Student: Which surface of the target, a DHH family phosphoesterase from Streptococcus, does this minibinder cover?

Target: DVALAESYAIVSAQGKIDIVKAWAIFVEQADGSYRVRMRSKEKVINGIAKRHDGGGHPLASGANSASLEENQTIYQELIAVCQGNENF

Starting binder: GPDDPDDPDDPDNPDDPNDPVNLILDDPANGTIETALAAARKGETFEFVYVSEDGDTVRIISRGDYIYVYDDNRAFAVNLDGEYFPAEEVLAQ

Modelled complex:
């Protein structure tokens, strides 16, 4: 459905304006693990990266995840930080 | 900006702008269905997430011959030809 695709394109385009606070990509590696790369506009996220075999700058950092379960954990930590419910 | 190379744990070299993953990392506005399809057509398996101020998310998952897009209450799948399906129909196969 074109309307659904346009809705997601609008959200993606508006992410730079004010609605998106953090974004991340999990890329599967040949050994089944994931390289995780994270960005944030304001909230500090490198504490999450350090908890997951990584690190980096407060607003741009990377991590290594061993599994889909660990990806889900990182995802929930990103949500919590953006909601102001956690500090890492 | 995109020319800040000093992230010690970022394997991303800012000099590779043709990689759809790097485009999305540089600016989340680049995280469109078409960018995800471009990565999926190259055979990449990935999940991209946006997180909003209130903790709402959009997730775009490239796996197999589809990308899957999830928001609050809705999910759909797009095949490599750009055709859209309810996600549950594809996952039930």
């Amino acid at each position: 459905d074109v309307a659904l695709a346009e809705s997601y394109a609008i959200v993606s385009a508006q992410g730079k304006i004010d609605i998106v606070k953090a974004w991340a990509i999990f890329v599967e590696q040949a050994d089944g693990s994931y390289r995780v790369r994270m960005r944030s506009k304001e909230k500090v996220i490198n504490g999450i990266a350090k908890r997951h075999d990584g690190g980096g700058h407060p607003l741009a950092s990377g991590a290594n995840s061993a599994s889909l379960e660990e990806n889900q954990t990182i995802y929930q930590e990103l949500i919590a930080v953006c909601q102001g419910n956690e500090n890492f | 900006g995109p020319d800040d190379p000093d992230d010690p744990d970022d394997p991303d070299n800012p000099d590779d702008p043709n990689d759809p993953v790097n485009l999305i990392l540089d600016d989340p506005a680049n995280g469109t269905i078409e960018t995800a399809l471009a990565a999926a057509r190259k055979g990449e398996t990935f999940e991209f997430v946006y997180v909003s101020e209130d903790g709402d998310t959009v997730r775009i998952i490239s796996r197999g011959d589809y990308i899957y897009v999830y928001d609050d209450n809705r999910a759909f799948a797009v095949n490599l030809d750009g055709e859209y399906f309810p996600a549950e129909e594809v996952l039930a196969q």

Tutor: Mainly an exposed strand edge. The binder's first strand pairs with the target's backbone from Lys21 to Glu28, setting side chains against the target's helix around Tyr75. The binder's first helix and acidic loop lie near the target's Trp23, Ile25 and Arg37. All structures and outcomes here are computed, with nothing measured in an assay. Each variant is compared with the parent, the best design so far.

Student: Up, down, or flat: how does the I24V, V58I, D71E variant affect predicted binding?

Tutor: Flat. The binder's Val24 keeps its backbone hydrogen bond to the target's Trp23 and adds packing on Ile25. Ile58 reaches the target's Ala13, and the longer Glu71 hydrogen-bonds to its Ser12. These additions bring no clear gain, so the parent stays.

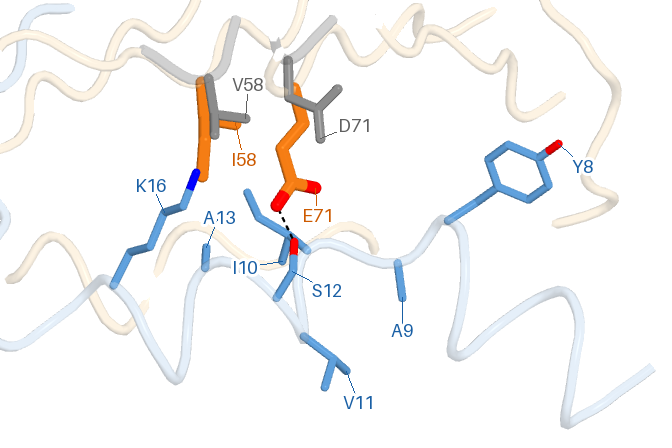
D71E and V58I near the target's Tyr8, Ser12 and Ala13, with old side chains gray, new ones orange and target residues blue. Dashes in these pictures mark polar contacts in a single prediction; the text goes by what most predictions agree on, which may be fewer bonds.

Student: Is L25E, R74A, F76W likely to hurt the interaction?

Tutor: Yes, the predicted loss is large. In the first helix, Glu25 forms salt bridges with the target's Arg37 and Arg39 but gives up leucine's packing on Ile25, and the binder's Asn22 loses its hydrogen bond to Arg37. Ala74 drops a faint contact with the target's Tyr8, while Trp76 meets its Ala5. Complementary charges evidently don't guarantee a gain.

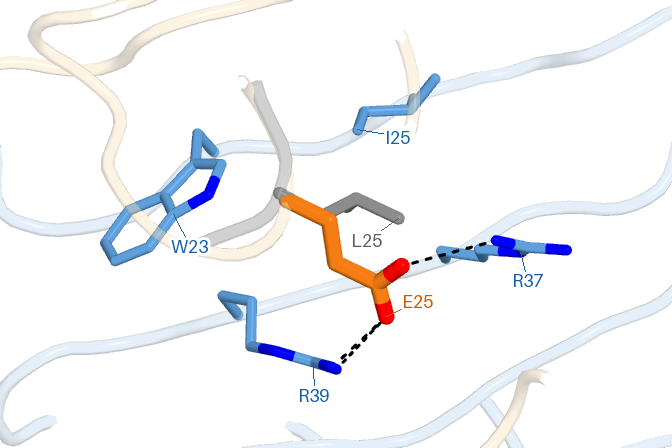
L25E beside the target's Trp23, Ile25, Arg37 and Arg39.

Student: Assume D10F, P28K and F76M are introduced. Is binding predicted to drop?

Tutor: Yes, sharply, and no reliable bound arrangement emerges. In the parent, the binder's Asp10 pairs with the target's Arg37, Pro28 rests on its Trp23, and Phe76 has no consistent contact. Losing a charge and a rigid proline could matter, but there are no trustworthy new contacts to judge by.

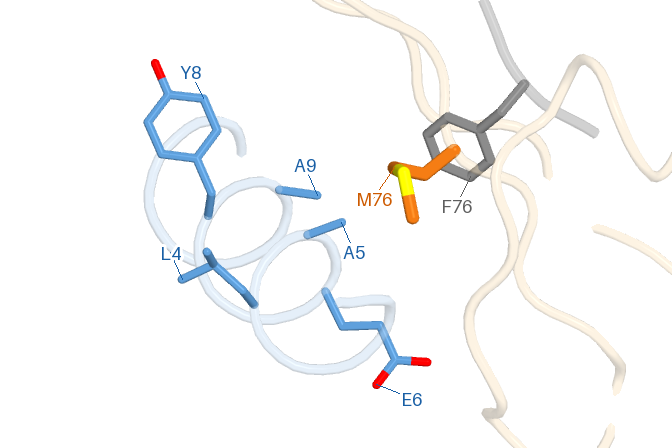
F76M with the target's Ala5, Tyr8 and Ala9.

Student: Does E47M with V51I make this a weaker binder?

Tutor: No, a stronger one by prediction, and it becomes the parent. Both positions keep their backbone bonds along the paired strand. Met47 lies on the target's Phe26, as glutamate did, but without a charge. Ile51 retains valine's packing on the target's Ile79 and Cys82 and also reaches Leu78. Both plausibly suit this greasy surface, though their contributions can't be separated.

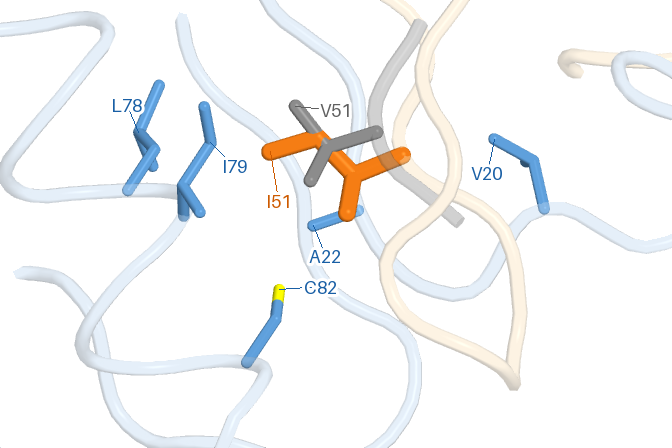
V51I beside the target's Leu78, Ile79 and Cys82.

Student: I only have budget for variants that improve binding. Does V21I, L25W, I51S qualify?

Tutor: It doesn't; predicted binding falls steeply. In the helix, Ile21 adds contact with the target's Val27, while Trp25 leaves its Ile25 and spreads over Arg37, Met38, Arg39 and Ala60. Small, polar Ser51 keeps the strand pairing but loses the target's Leu78 and Ile79. Emptying that hydrophobic patch may be costly, as may the tryptophan's bulk.

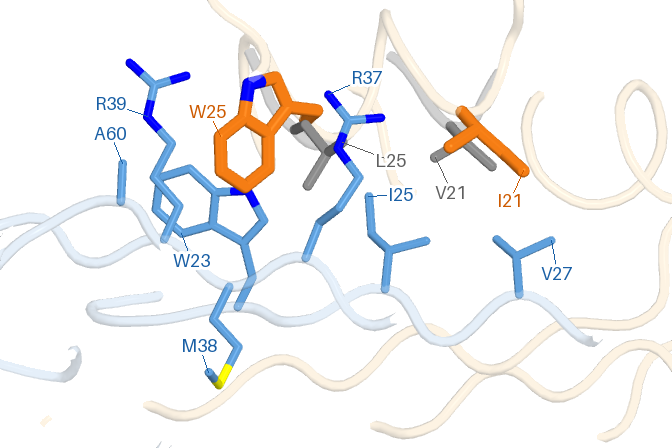
L25W and V21I among the target's Ile25, Val27, Arg37 and Arg39.

Student: Next in my panel, does D4H, I24M, F46Y make the binder stick better?

Tutor: No, predicted binding stays roughly where it was. Tyr46, on the paired strand, settles against the target's Ile25 and Val27, where phenylalanine only grazed Phe26 and Val27. Met24 loses isoleucine's backbone bond to the target's Trp23 and its packing on Ile25. Loop position 4 makes no lasting contact either way. Gains and losses may cancel.

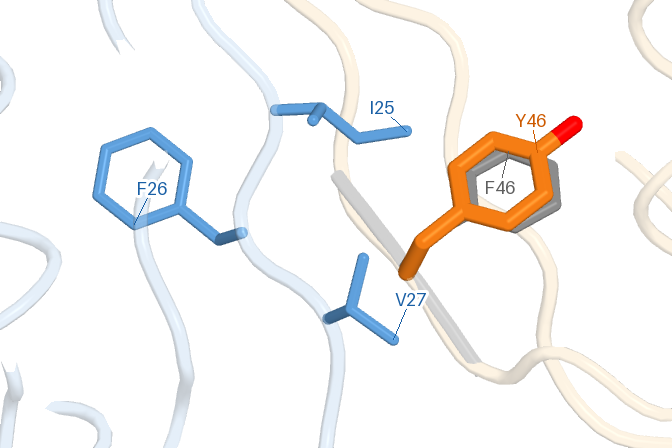
F46Y beside the target's Ile25, Phe26 and Val27.

Student: Up, down, or flat for G31A with E44Y?

Tutor: Flat, in the prediction. Both lie in binder loops. Ala31 loses glycine's faint touch on the target's Ile17, and Tyr44 reaches its Val27, where glutamate had no stable partner. That extra contact doesn't earn the pair a place.

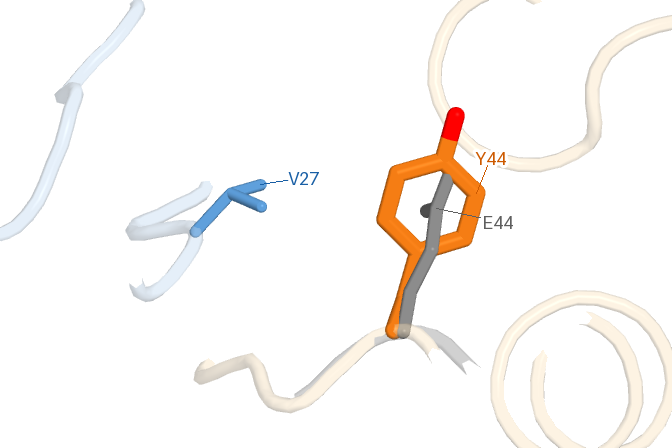
E44Y beside the target's Val27.

Student: Would F46I, M47Y, P86G hurt the interaction?

Tutor: Yes, it likely does. Ile46 packs on the target's Val27, and Tyr47 extends beyond its Phe26 to Tyr34 and Leu68. Gly86 trades proline's packing on the target's Val2 and Glu6 for a backbone bond to Glu6. The contacts don't explain the loss, though tyrosine may fit less easily than flexible methionine.

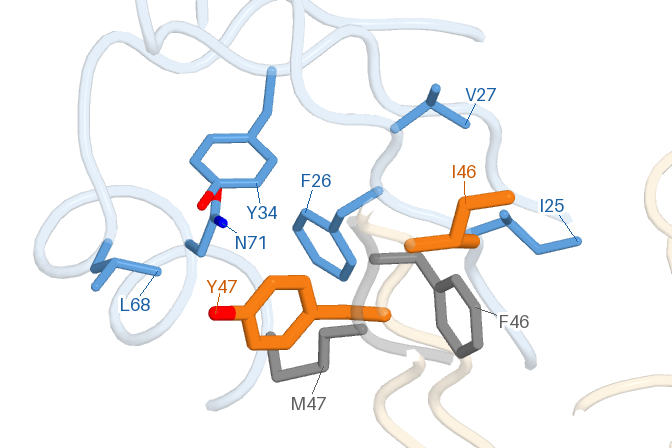
M47Y and F46I near the target's Phe26, Val27, Tyr34 and Leu68.

Student: Suppose P2I and P86L go in. Is binding predicted to drop?

Tutor: No, it's predicted to stay level. Binder position 2 remains without a regular partner. Leu86, in the last strand, only brushes the target's Val2 and Glu6, so proline's closer packing there seems dispensable.

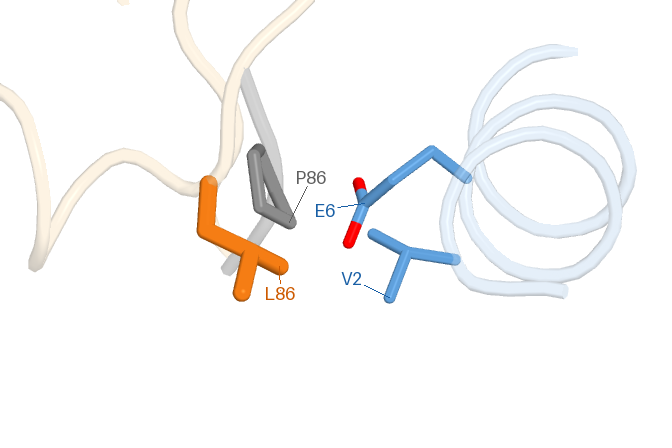
P86L near the target's Val2 and Glu6.

Student: Does I33L with F48Y weaken the binder?

Tutor: No, computed binding is essentially unchanged. Leu33, in the second helix, sits more firmly against the target's Ile10 than isoleucine did. Tyr48, on the paired strand, keeps phenylalanine's contact with the target's Ile25, so an added hydroxyl appears tolerated.

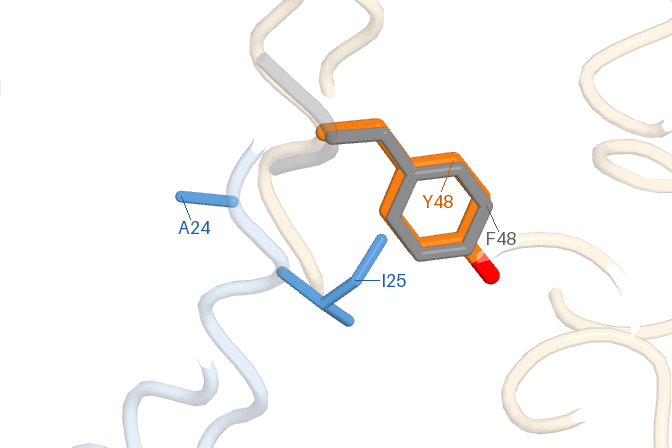
F48Y beside the target's Ala24 and Ile25.

Student: Does M47Y, T57V, Y84L earn a place in my budget?

Tutor: It doesn't; predicted binding goes far down. Tyr47 keeps the target's Phe26 and adds Asn71, and Leu84 meets its Ile10 as tyrosine did. In the second strand, Val57 preserves threonine's packing on the target's Tyr75 and Ile79, but has no hydroxyl to bond with Tyr75. That lost bond is a suspect, as is Tyr47, now in two weaker variants.

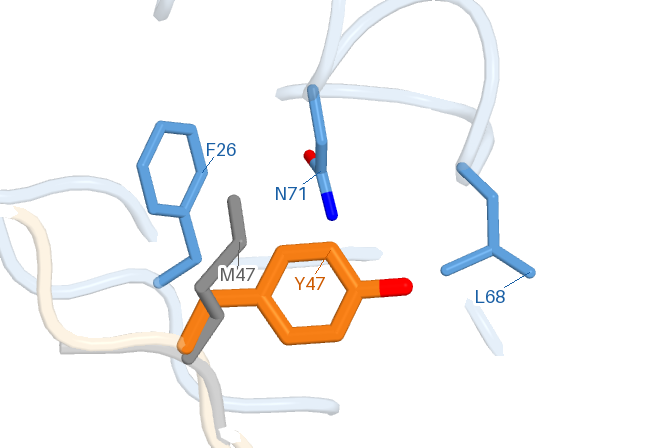
M47Y near the target's Phe26, Leu68 and Asn71.

Student: Does V49T with F76I help it stick to the target?

Tutor: No, it makes predicted binding worse. Thr49 keeps the backbone bond to the target's Ala24 and the contact with Tyr75, but slips off Phe26. A hydroxyl probably suits that aromatic neighborhood less than valine's methyl does. Ile76 also shifts from the target's Ala9 and Ile10 to Tyr8, so it may share the cost.

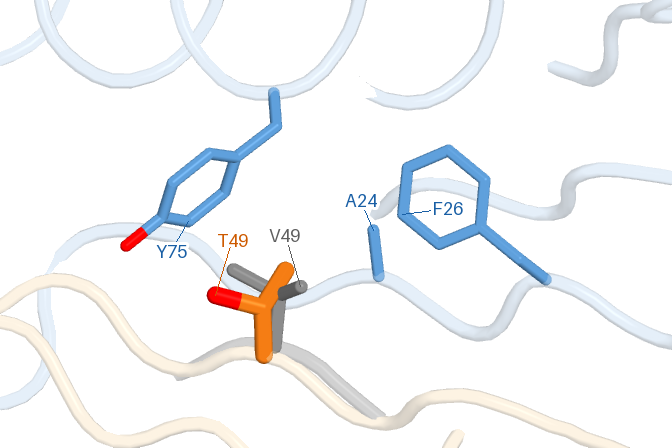
V49T among the target's Ala24, Phe26 and Tyr75.

Student: Which way does D7Y, F46M, P86A move binding: up, down, or flat?

Tutor: Down, by prediction. Tyr7 loses aspartate's faint loop contact with the target's Arg35, Ala86 lets go of its Val2 and Glu6, and Met46 packs on its Val27. Both variants lacking a ring at binder position 46 fare worse, while the tyrosine variant holds level. That hints at an aromatic preference, although both also shrink position 86.

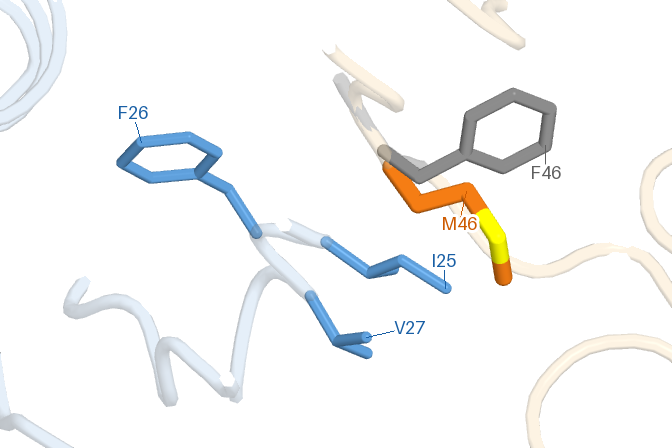
F46M beside the target's Ile25, Phe26 and Val27.

Student: Is F48L with D56G likely to do harm?

Tutor: No, the interaction probably stays the same. Leu48 still meets the target's Ile25, suggesting that hydrophobic contact is enough there without a ring. Gly56, in the second strand, gives up most of aspartate's contact with the target's Lys16 at no evident cost.

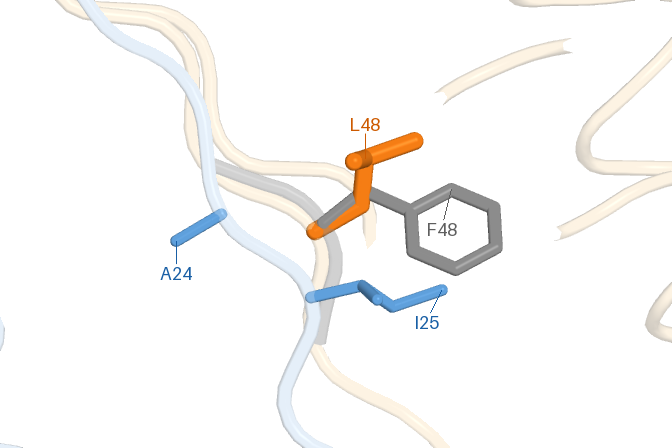
F48L beside the target's Ala24 and Ile25.

Student: Assume D10N, L25A and Y50R are introduced. Does predicted binding drop?

Tutor: No, it's predicted to rise, and this becomes the parent. Ala25 sheds leucine's contacts with the target's Ile25 and Arg39, stays against Arg37, and makes a backbone bond to Trp23. Arg50 keeps tyrosine's packing on the target's Ile17 and Val20 but leaves Trp23, while Asn10 just grazes its Arg35. Along the strand, the binder's Phe46, Phe48 and Val49 gain packing. A small residue at 25 may ease the fit, consistent with the glutamate and tryptophan variants, but no mutation is tested alone.

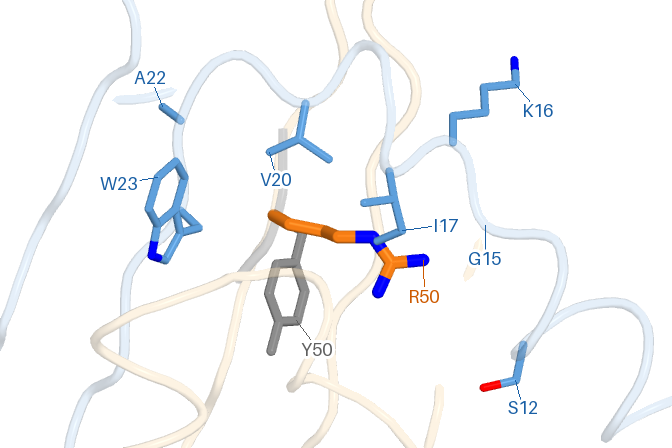
Y50R near the target's Ile17, Val20 and Trp23.

Student: Does A29M with D54V make it a weaker binder?

Tutor: Yes, much weaker in the model, and the binder shifts position. Loop residue 29, once just touching the target's Ile17, meets its Tyr8 as methionine. Val54 cannot keep aspartate's salt bridge with the target's Lys16. The binder's Asn22 and Ala25 lose their hydrogen bonds to the target, though Asp19 and Val21 find new contacts. Either added bulk or lost charge could drive the move.

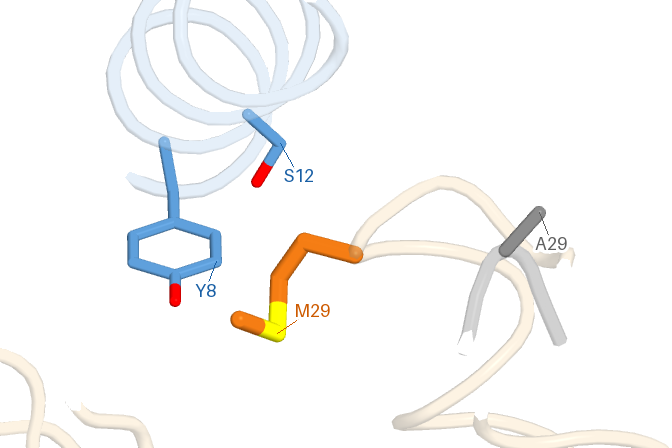
A29M near the target's Tyr8 and Ser12, with the old binder laid onto the new pose.

Student: On my budget for improvements, does D3Y with R74Q qualify?

Tutor: It doesn't; predicted binding is flat. Tyr3 trades aspartate's backbone bond to the target's Arg35 for packing on Gly55, Gly56 and Gly62 and a backbone bond to Gly56. Gln74 keeps arginine's contact with the target's Tyr8 but loses Val11. The exchanges appear to balance, so the parent stays.

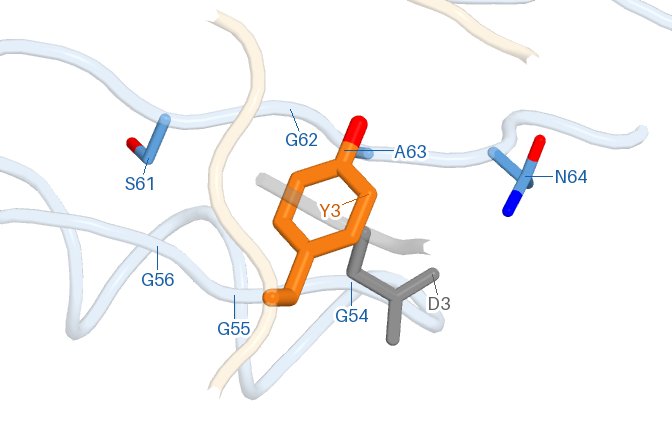
D3Y beside the target's Gly55, Gly56 and Gly62.

Student: Which design is best overall?

Tutor: The one carrying E47M, V51I, D10N, L25A and Y50R. It is predicted to bind far better than the start, with a confidently modelled interface.

Final binder: GPDDPDDPDNPDNPDDPNDPVNLIADDPANGTIETALAAARKGETFMFVRISEDGDTVRIISRGDYIYVYDDNRAFAVNLDGEYFPAEEVLAQ

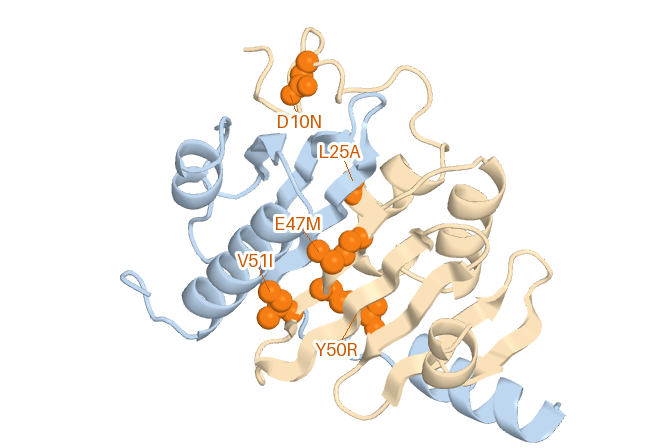
The final complex, with the target pale blue, the binder pale orange and side chains that differ from the start as orange spheres.

Student: What does this target want from a binder?

Tutor: The predictions favor a strand paired with the target's exposed edge through binder positions 45, 47, 49, 51 and 53. Its helix-facing side chains do best hydrophobic: Met47 on the target's Phe26, Val49 between Phe26 and Tyr75, and Ile51 against Leu78, Ile79 and Cys82. On the other face, binder position 46 seems to prefer a ring, 48 accepts a ring or leucine, and 50 accommodates arginine.

Around that core, they favor a small binder residue at 25, Thr57 bonded to the target's Tyr75, Asn22 bonded to its Arg37, and Asp54 paired with its Lys16. They disfavor polar residues at 49 and 51, tyrosine at 47, glutamate or tryptophan at 25, and replacing the binder's Phe76. Since the mutations always come in groups, each preference is an inference, and extra contacts alone are a poor guide to predicted binding.